The surface this binder covers spans a helical stretch, neighbouring strands and several loops of the target, an Activator of Hsp90 ATPase homologue 1/2-like C-terminal domain-containing protein. It mixes exposed tryptophans, methionines and prolines with charged side chains. The binder, an 87-residue miniprotein, meets it mainly with its third and fourth helices.

Target sequence: MTEGKHDLEIVRQVAAPPAKVWRAWSDPDILKLWWCPRPWTTEVRAHDLRTGGAFHTFMSGPDGGTSDNPGIFLEVVPLQRIVWTSMLVEGWRPADPWLPMTGIFLIEPEGQGTRYTARCLHRSDADRAKHEEMGFFDGWGTMIEQMEEVAKGLD

Starting binder: KKLSKKEKKAIKFFKKFAKLVKKKKINKKTHKKLVKKYAGKNKELLKYAKRLFRVHERSGDDMNENDINSMIFFVFYMMEQYLKKLQ

The predicted pose of the binder on its target:
Amino acid sequence: MTEGKHDLEIVRQVAAPPAKVWRAWSDPDILKLWWCPRPWTTEVRAHDLRTGGAFHTFMSGPDGGTSDNPGIFLEVVPLQRIVWTSMLVEGWRPADPWLPMTGIFLIEPEGQGTRYTARCLHRSDADRAKHEEMGFFDGWGTMIEQMEEVAKGLD
Amino acid sequence: KKLSKKEKKAIKFFKKFAKLVKKKKINKKTHKKLVKKYAGKNKELLKYAKRLFRVHERSGDDMNENDINSMIFFVFYMMEQYLKKLQ
């Protein structure tokens, strides 16, 4: 069921324990450090980490490009799983995002580190294809490397 | 440090593409002219040019302000990926 033909997924071994990966997600002051490929930057406008809480990021580039990304969290299981969507905003209000999707992030112990999964579910093959053409694998690969770097630096 | 002629020409392509997105003037005709002028026989830049056009076409003709900004964000992201690959 979750293995639909409209899904994109990347799985990586992260050299930081689940607790540190969780902190990289759960603390917005840390999240902003890795949430888009550098030298692009992320402003975390809302990060209410609970079911129905707002997850709203704003990305800026050195050449003036911006991306406004409102949404909500759908499921939060500490140290294990975060689910969010761009298709709803705070108050369960329907949205019309540039990239309609639901993101699933899994944090699983693996050795001394974490088996980290980023999975995006799309409404259609057209939406999936657009996201892949935008560089889903390169973009999330870079963000995971940045997350690993930041998480390893935590006490 | 110092940009090559190849790098300068590619940057012009990406910036011109972004300007046309802002003006809602990207279509088959304008894209073909832009590719001919700035990409020529540069096979790697042609790959990026095709990706940009496909993503634009998948975004539809009725882009709102946030859609336009997001597309421009993607154009400059692709520019950075292209320049990184030349190094």
């Amino acid at each position: 069921m979750t293995e639909g033909k409209h899904d994109l997924e990347i799985v990586r071994q992260v050299a930081a324990p689940p607790a540190k990966v969780w902190r990289a997600w759960s603390d917005p002051d840390i999240l902003k450090l890795w949430w888009c490929p550098r030298p692009w930057t992320t402003e975390v406008r809302a990060h209410d980490l609970r079911t129905g809480g707002a997850f709203h990021t704003f990305m800026s580039g050195p050449d003036g490009g911006t991306s406004d990304n409102p949404g909500i969290f759908l499921e939060v299981v500490p140290l294990q799983r975060i689910v969010w969507t761009s298709m709803l905003v705070e108050g369960w209000r329907p949205a019309d995002p540039w990239l309609p999707m639901t993101g699933i992030f899994l944090i699983e112990p693996e050795g001394q580190g974490t088996r980290y999964t980023a999975r995006c579910l799309h409404r259609s093959d057209a939406d999936r294809a657009k996201h892949e053409e935008m560089g889903f694998f390169d973009g999330w690969g870079t963000m995971i490397e940045q997350m690993e770097e930041v998480a390893k630096g935590l006490d | 440090k110092k940009l090559s002629k190849k790098e300068k020409k590619a940057i012009k392509f990406f910036k011109k593409f972004a300007k046309l997105v802002k003006k809602k003037k990207i279509n088959k005709k304008t894209h073909k002219k832009l590719v001919k002028k700035y990409a020529g026989k540069n096979k790697e830049l042609l790959k990026y040019a095709k990706r940009l056009f496909r993503v634009h076409e998948r975004s539809g003709d009725d882009m709102n302000e946030n859609d336009i900004n997001s597309m421009i964000f993607f154009v400059f992201y692709m520019m950075e990926q292209y320049l990184k690959k030349l190094q």

All structures here are computer models, and all binding effects are predicted from them, not measured. Each round makes one or more replacements in the baseline, the best design so far, which at first is the starting binder.

Round 1. N69G+F73M: keep or toss, going by predicted binding?

Result: Toss; predicted binding worsens sharply. Both positions lie in the binder's helix 4. F73 lies across the target's W40, M59, G65, T66 and S67, whereas methionine reaches only W40 and M59. Position 69 just grazes the target's T66 either way, but glycine tends to destabilize helices, so either replacement could be responsible.

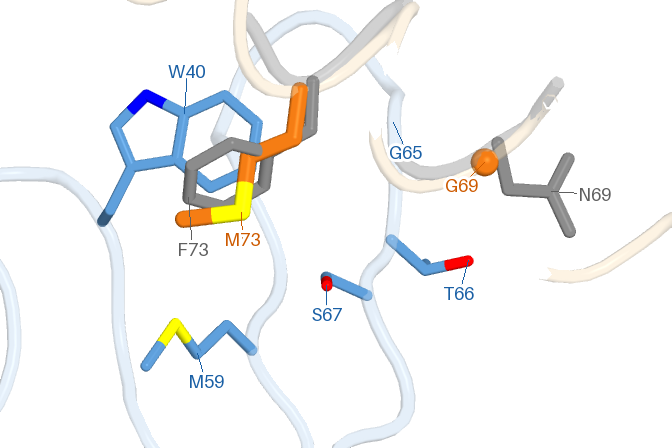
N69G+F73M near the target's W40, M59, G65, T66 and S67, with old side chains in gray, new ones in orange and target residues in blue. In every panel, a dashed line is a polar contact in that particular model; the text follows the consensus of the predictions, so the two can differ.

Round 2. Does R51H+D67S gain or lose predicted affinity compared with the baseline?

Result: It loses a great deal of predicted affinity. In helix 3, histidine keeps R51's hydrogen bond to the backbone of the target's E133, and in helix 4, serine touches the target's W98 as D67 did. Elsewhere the binder's R58 trades contact with the target's A129 for a salt bridge to E133, and some helix 4 contacts lapse. These modest shifts do not readily explain so large a drop.

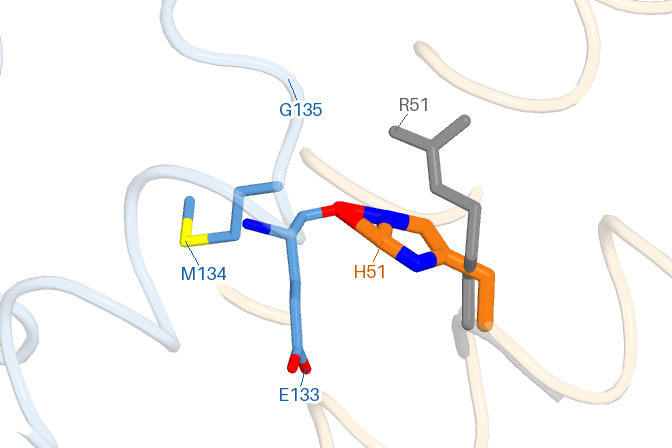
R51H beside the target's E133, M134 and G135.

Round 3. Does the V55N+M78L version have improved predicted binding?

Result: No, predicted binding declines steeply, and the binder cannot be placed reliably. V55, in helix 3, nestles among the target's W98, E133 and M134, while M78, in helix 4, only brushes M134. A polar asparagine plausibly suits that largely greasy niche poorly, though the two replacements are not tested apart.

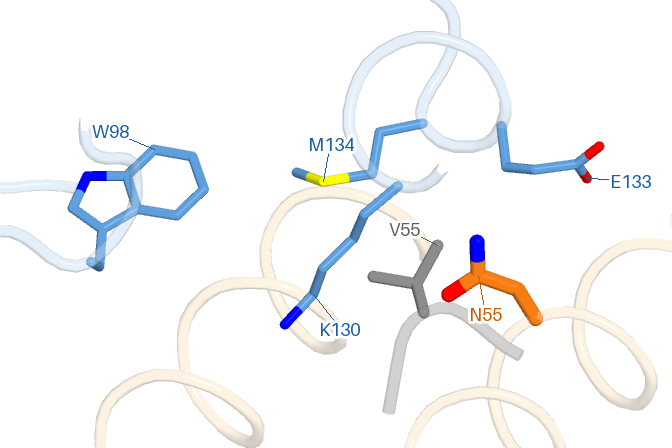
V55N with the target's W98, K130, E133 and M134.

Round 4. Does D67Y+Y77R cost us anything in predicted binding?

Result: Yes, some predicted binding is lost. Position 67 still touches the target's W98. Y77, in helix 4, rests against the target's P37 and W40; arginine keeps P37 and forms a salt bridge with the target's D138, but leaves W40. The binder's S59 and N66 also lose hydrogen bonds. The new charge pair apparently does not make up for what is given away.

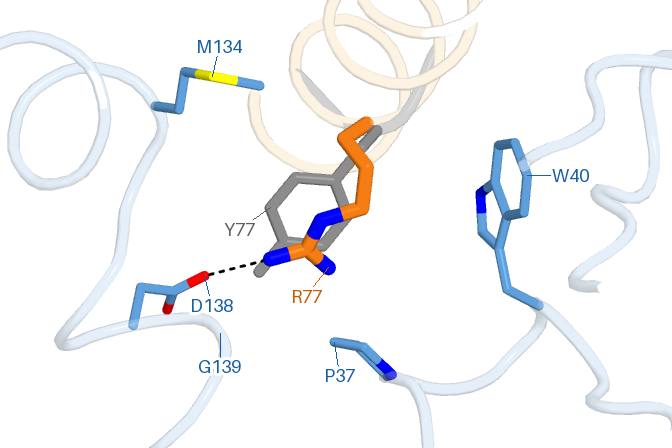
Y77R among the target's P37, W40, M134, D138 and G139.

Round 5. Is D67K+N69I likely to strengthen binding in the model?

Result: No, it is predicted to weaken it. The binder adopts a different pose, in which K67 has no lasting partner in place of the target's W98. I69 moves away from the target's T66 to meet P37, D138 and G139. An added hydrophobic side chain may encourage another way of docking without making it a better one.

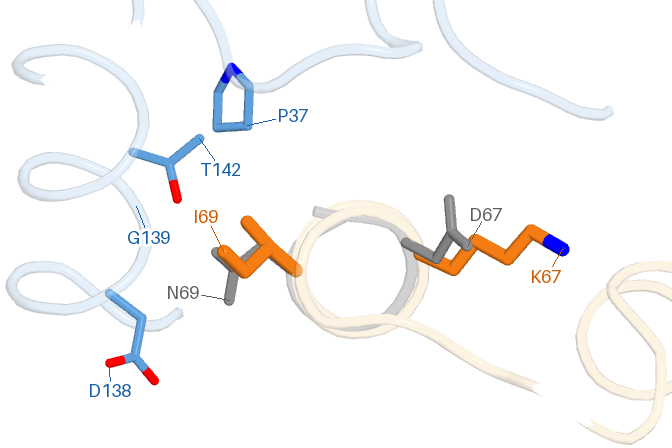
D67K+N69I near the target's P37, D138, G139 and T142, with the old binder superimposed on the variant's pose.

Round 6. Is the R51H+F73V variant expected to hold the target more tightly?

Result: Seemingly not; its predicted grip loosens greatly, and no dependable arrangement emerges. Valine is probably too short to span the target surface from W40 to S67 as the binder's F73 does. However, R51H alters the residue bonded to the target's E133 and also featured in round 2, so it may share the blame.

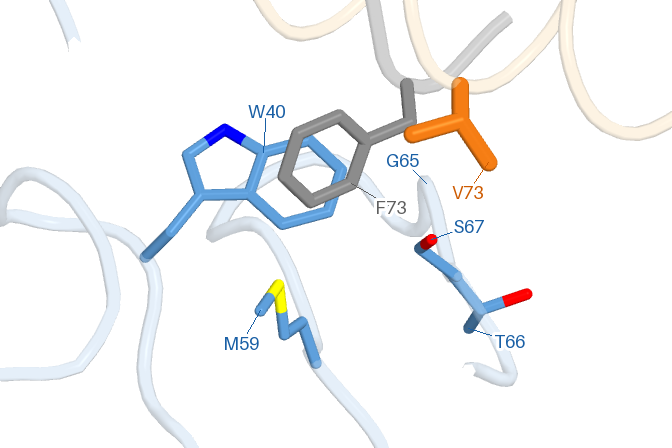
F73V facing the target's W40, M59, G65, T66 and S67.

Round 7. F76I+Y77F: keep or toss, as far as the model can tell?

Result: Toss; computed binding is far worse. In helix 4, position 76 switches from the target's D63 to W40. Position 77, stripped of its hydroxyl, keeps the target's P37 but loses W40, and the binder's F73 slips off the target's G65. This cluster of rings seems sensitive to small changes in shape.

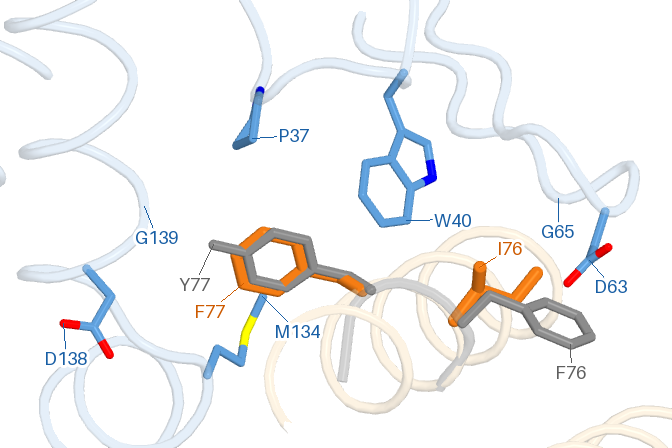
F76I+Y77F near the target's P37, W40, D63 and G65.

Round 8. Would F73M+Y77F gain or lose affinity against the baseline in the prediction?

Result: It loses predicted affinity by a wide margin, and its position on the target is uncertain. Both original binder residues lean on the target's W40, so changing them together may unsettle that patch from both sides. Each replacement has appeared in an earlier unfavorable pair, but neither has been tried alone.

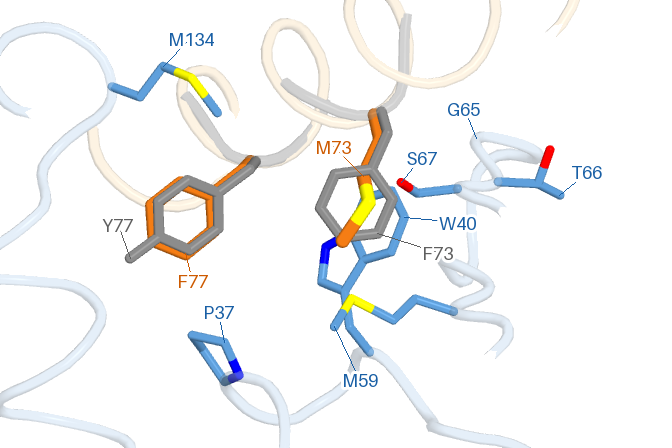
F73M+Y77F around the target's P37, W40, M59 and S67.

Round 9. Compared with the baseline, is computed binding improved in the R58L version?

Result: Yes, computed binding improves, and R58L joins the baseline. In helix 3, R58 lies against the target's A129 and K130. Leucine keeps both and adds A126, while the binder's R54 settles against the target's E133. Alanines and the hydrocarbon stem of a lysine offer a nonpolar shelf, which probably suits leucine better than an arginine that brings positive charge close to K130.

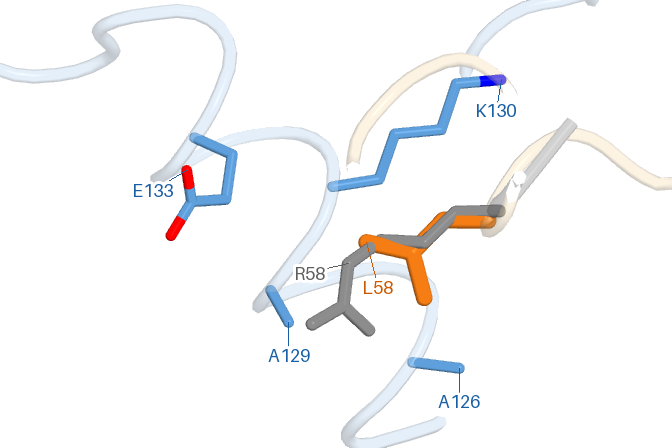
R58L beside the target's A126, A129, K130 and E133.

Round 10. Is there a predicted binding cost to F73R?

Result: Yes, a heavy loss is predicted, and the model finds no trustworthy placement. This single replacement removes the ring covering the target's W40, M59 and G65 through S67. With the binder's surrounding residues as they stand, a long, charged side chain apparently cannot take over that role.

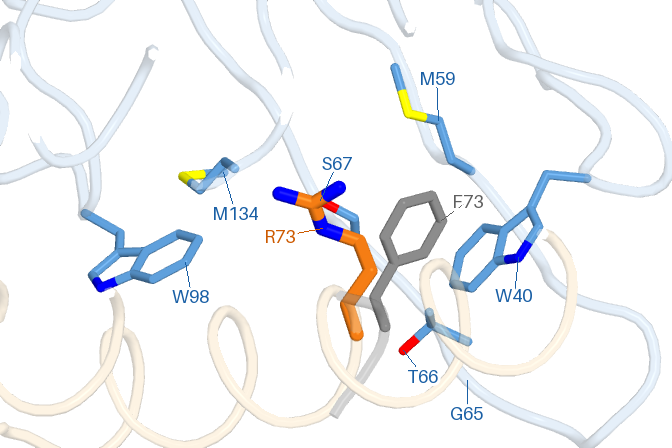
F73R with the target's W40, M59, G65, T66 and S67.

Round 11. Is R51N+N66L expected to strengthen binding?

Result: No, it is expected to weaken it severely, and the docking becomes unreliable. The binder's R51 and N66, the latter in helix 4, form hydrogen bonds to the target's backbone at E133 and D68 respectively. Asparagine has much less reach than arginine, and leucine's side chain cannot form hydrogen bonds, so both links may be at risk.

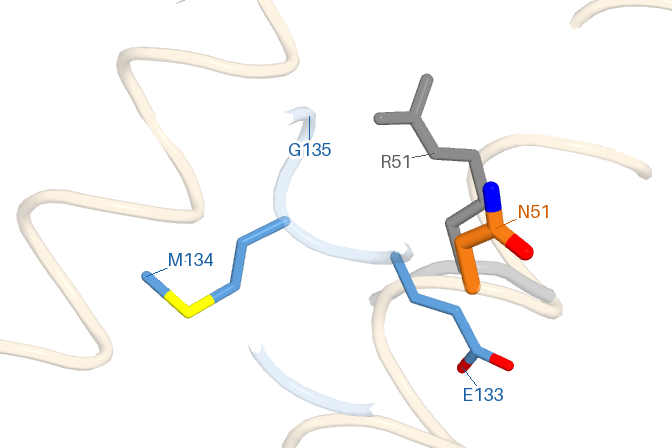
R51N near the target's E133, M134 and G135.

Round 12. Does the modelled M63L variant hold on more tightly?

Result: Seemingly not; its predicted grip stays similar, and the baseline stands. The binder's M63 sits in a loop and only skims the target's W98, while leucine makes no persistent contact. Hydrogen bonds from the binder's N66 and S70 to the target's D68 and S67 also disappear, which suggests that these bonds are not essential.

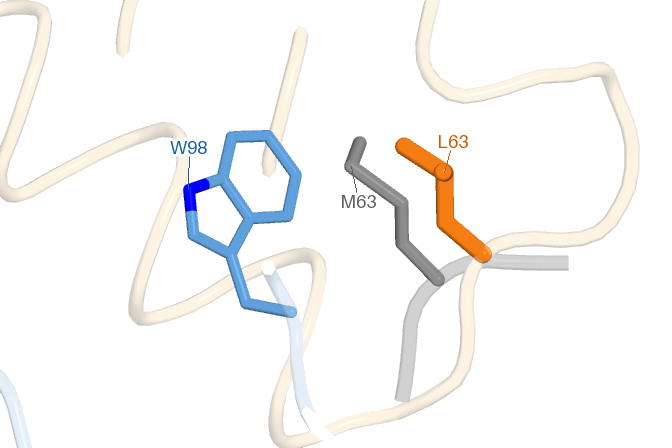
M63L next to the target's W98.

Round 13. F73Y: keep or toss, on predicted binding?

Result: Toss; predicted binding falls a long way. Tyrosine still meets the target's W40, M59 and T66, but loses G65 and S67. The only chemical addition is a hydroxyl, which may push the ring out of its seat or become buried without a partner. Being aromatic is evidently not enough here.

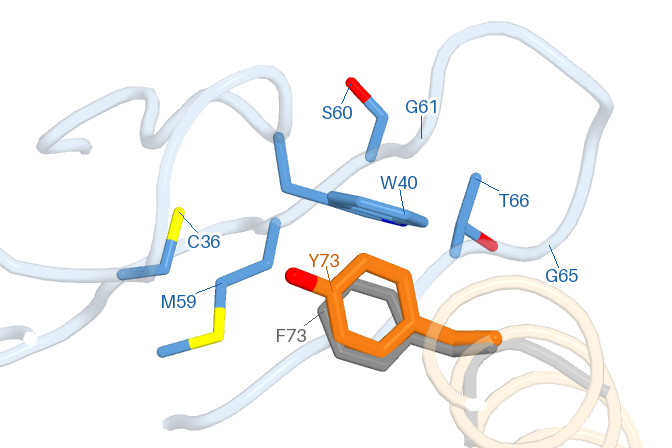
F73Y among the target's W40, M59, G65 and T66.

Round 14. Does R54L+L58H come out with more or less predicted affinity than the baseline?

Result: It has much less predicted affinity. In helix 3, leucine at 54 scarcely reaches the target's E133, an acidic neighbour that arginine complements. Histidine at 58 retains the target's K130 but gives up A126 and A129. That fits the nonpolar shelf inferred in round 9, although either replacement could drive the loss.

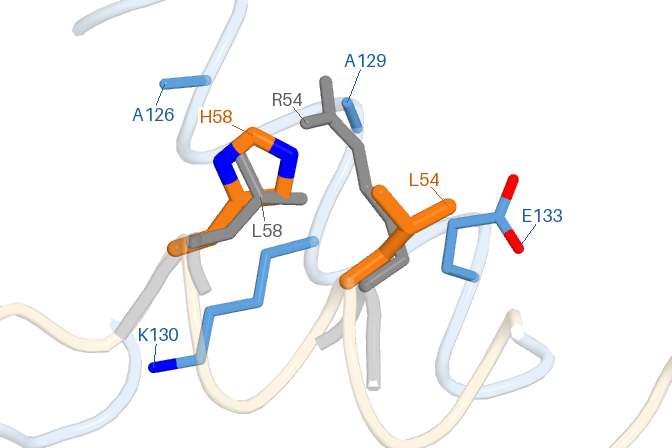
R54L+L58H facing the target's A126, A129, K130 and E133.

Round 15. Does the model give the N69L+Y77F version improved binding?

Result: No, modelled binding declines greatly. L69 remains at the fringe of the target's T66, and F77 keeps the target's P37 and W40. The binder's M79, E80 and K84 even gain contacts, and the hydrogen bonds that vanish are those lost harmlessly in round 12. The contacts leave this result unexplained.

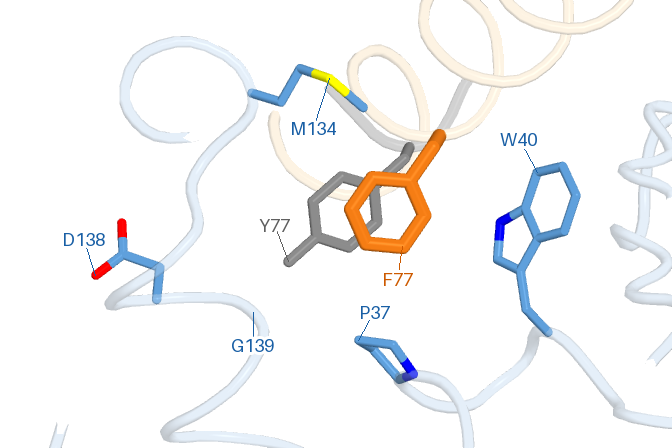
Y77F beside the target's P37, W40, M134, D138 and G139.

Round 16. Do we give up any predicted binding with F76Y+E80R?

Result: No, predicted binding rises, and both replacements enter the baseline. In helix 4, E80 holds a negative charge near the target's negative D63. Arginine turns that repulsion into a salt bridge and also lies against the target's W40 and P62. Tyrosine at 76 stays beside D63 but lets go of W40. The charge reversal is an appealing explanation, though neither replacement is tested alone.

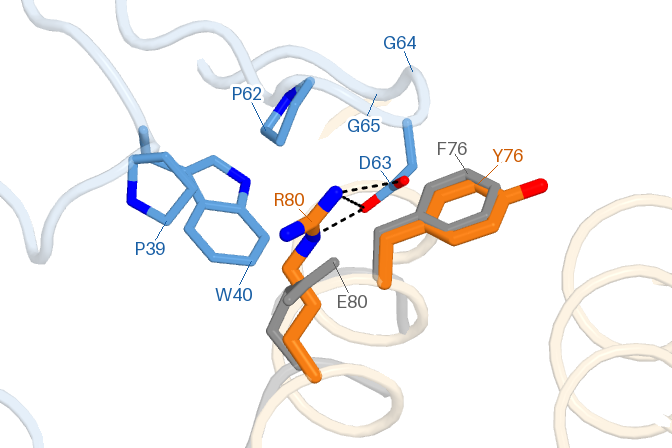
F76Y+E80R near the target's P39, W40, P62 and D63.

Round 17. Is stronger binding the likely prediction for D67Y+F74K?

Result: No, the prediction is much weaker binding, with no well-defined complex. The binder's F74, in helix 4, rests on the target's M134, and lysine would put a charge into that nonpolar setting. D67Y adds bulk beside the target's W98 and was also part of round 4, so the cause remains open.

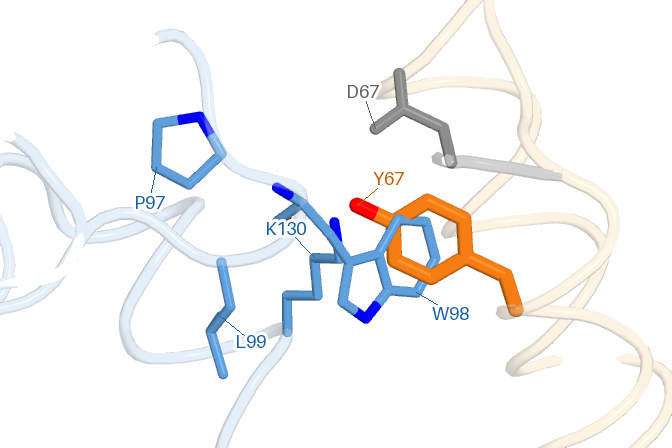
D67Y near the target's P97, W98, L99 and K130, with the variant superimposed on the earlier design's pose.

Round 18. Is the F73R+F74A variant predicted to grip the target more tightly?

Result: Seemingly yes; predicted binding improves, and the pair is kept. R73 retains the target's W40, M59 and S67, gives up G65 and T66, and forms a hydrogen bond to S67. A74 touches the target's W98 as well as M134. The binder's K15, in helix 1, and R51 gain salt bridges with the target's D63 and E133 respectively, though a few other contacts lapse.

This contrasts with F73R alone in round 10. Shrinking position 74 may let the helix settle in a way that accommodates arginine. But the baseline has also acquired F76Y+E80R since then, and F74A is never tried alone, so the explanation is tentative.

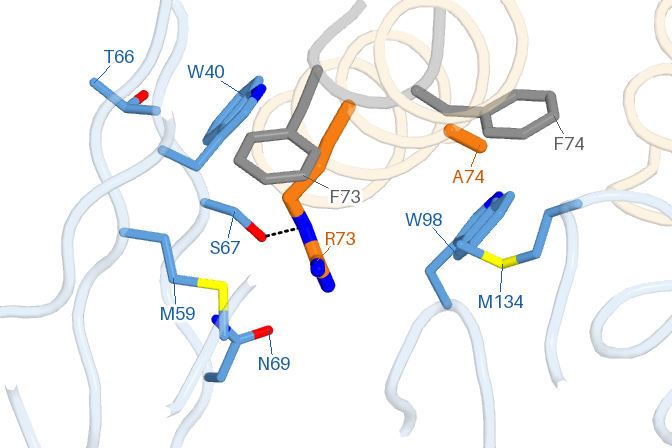
F73R+F74A among the target's W40, M59, T66, S67, W98 and M134.

The best design overall carries R58L+F73R+F74A+F76Y+E80R. It is predicted to bind far better than the starting binder, and its interface is modelled with confidence.

Final binder: KKLSKKEKKAIKFFKKFAKLVKKKKINKKTHKKLVKKYAGKNKELLKYAKRLFRVHELSGDDMNENDINSMIRAVYYMMRQYLKKLQ

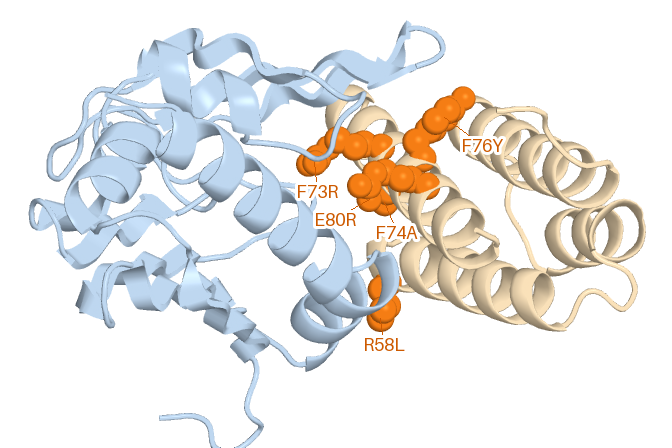
The whole final complex, with the target in pale blue, the binder in pale orange and side chains that differ from the start as orange spheres.

The predictions favor a binder that covers the target's nonpolar patches closely and meets its acidic residues with positive charge. On binder helix 3, that means leucine at 58 for the shelf formed by the target's A126, A129 and K130, a small hydrophobic residue such as V55 between the target's W98 and M134, and arginines at 51 and 54 beside the target's E133. The binder's S59, D67, S70 and M71 complete the rim around W98.

On binder helix 4, the favored design keeps tyrosine at 77 against the target's P37 and W40. Positions 73 and 74 are best chosen together: phenylalanine at both is workable, and arginine with alanine does better alongside Y76 and R80. In the final model, the binder's Y76 forms a hydrogen bond to the target's D63, while R80 is placed differently than in round 16, joining the binder's K84 in pairing with the target's D138. Positive charge seems to suit this end, although its exact partner is less certain.

The predictions argue against an acidic residue at binder position 80, and against tyrosine or arginine at 73 with the starting neighbours unchanged. With less certainty, since they appear only in pairs, they also discourage polar residues at 55 and 58, shorter side chains at 51, methionine or valine at 73, lysine at 74 and removal of the hydroxyl from Y77.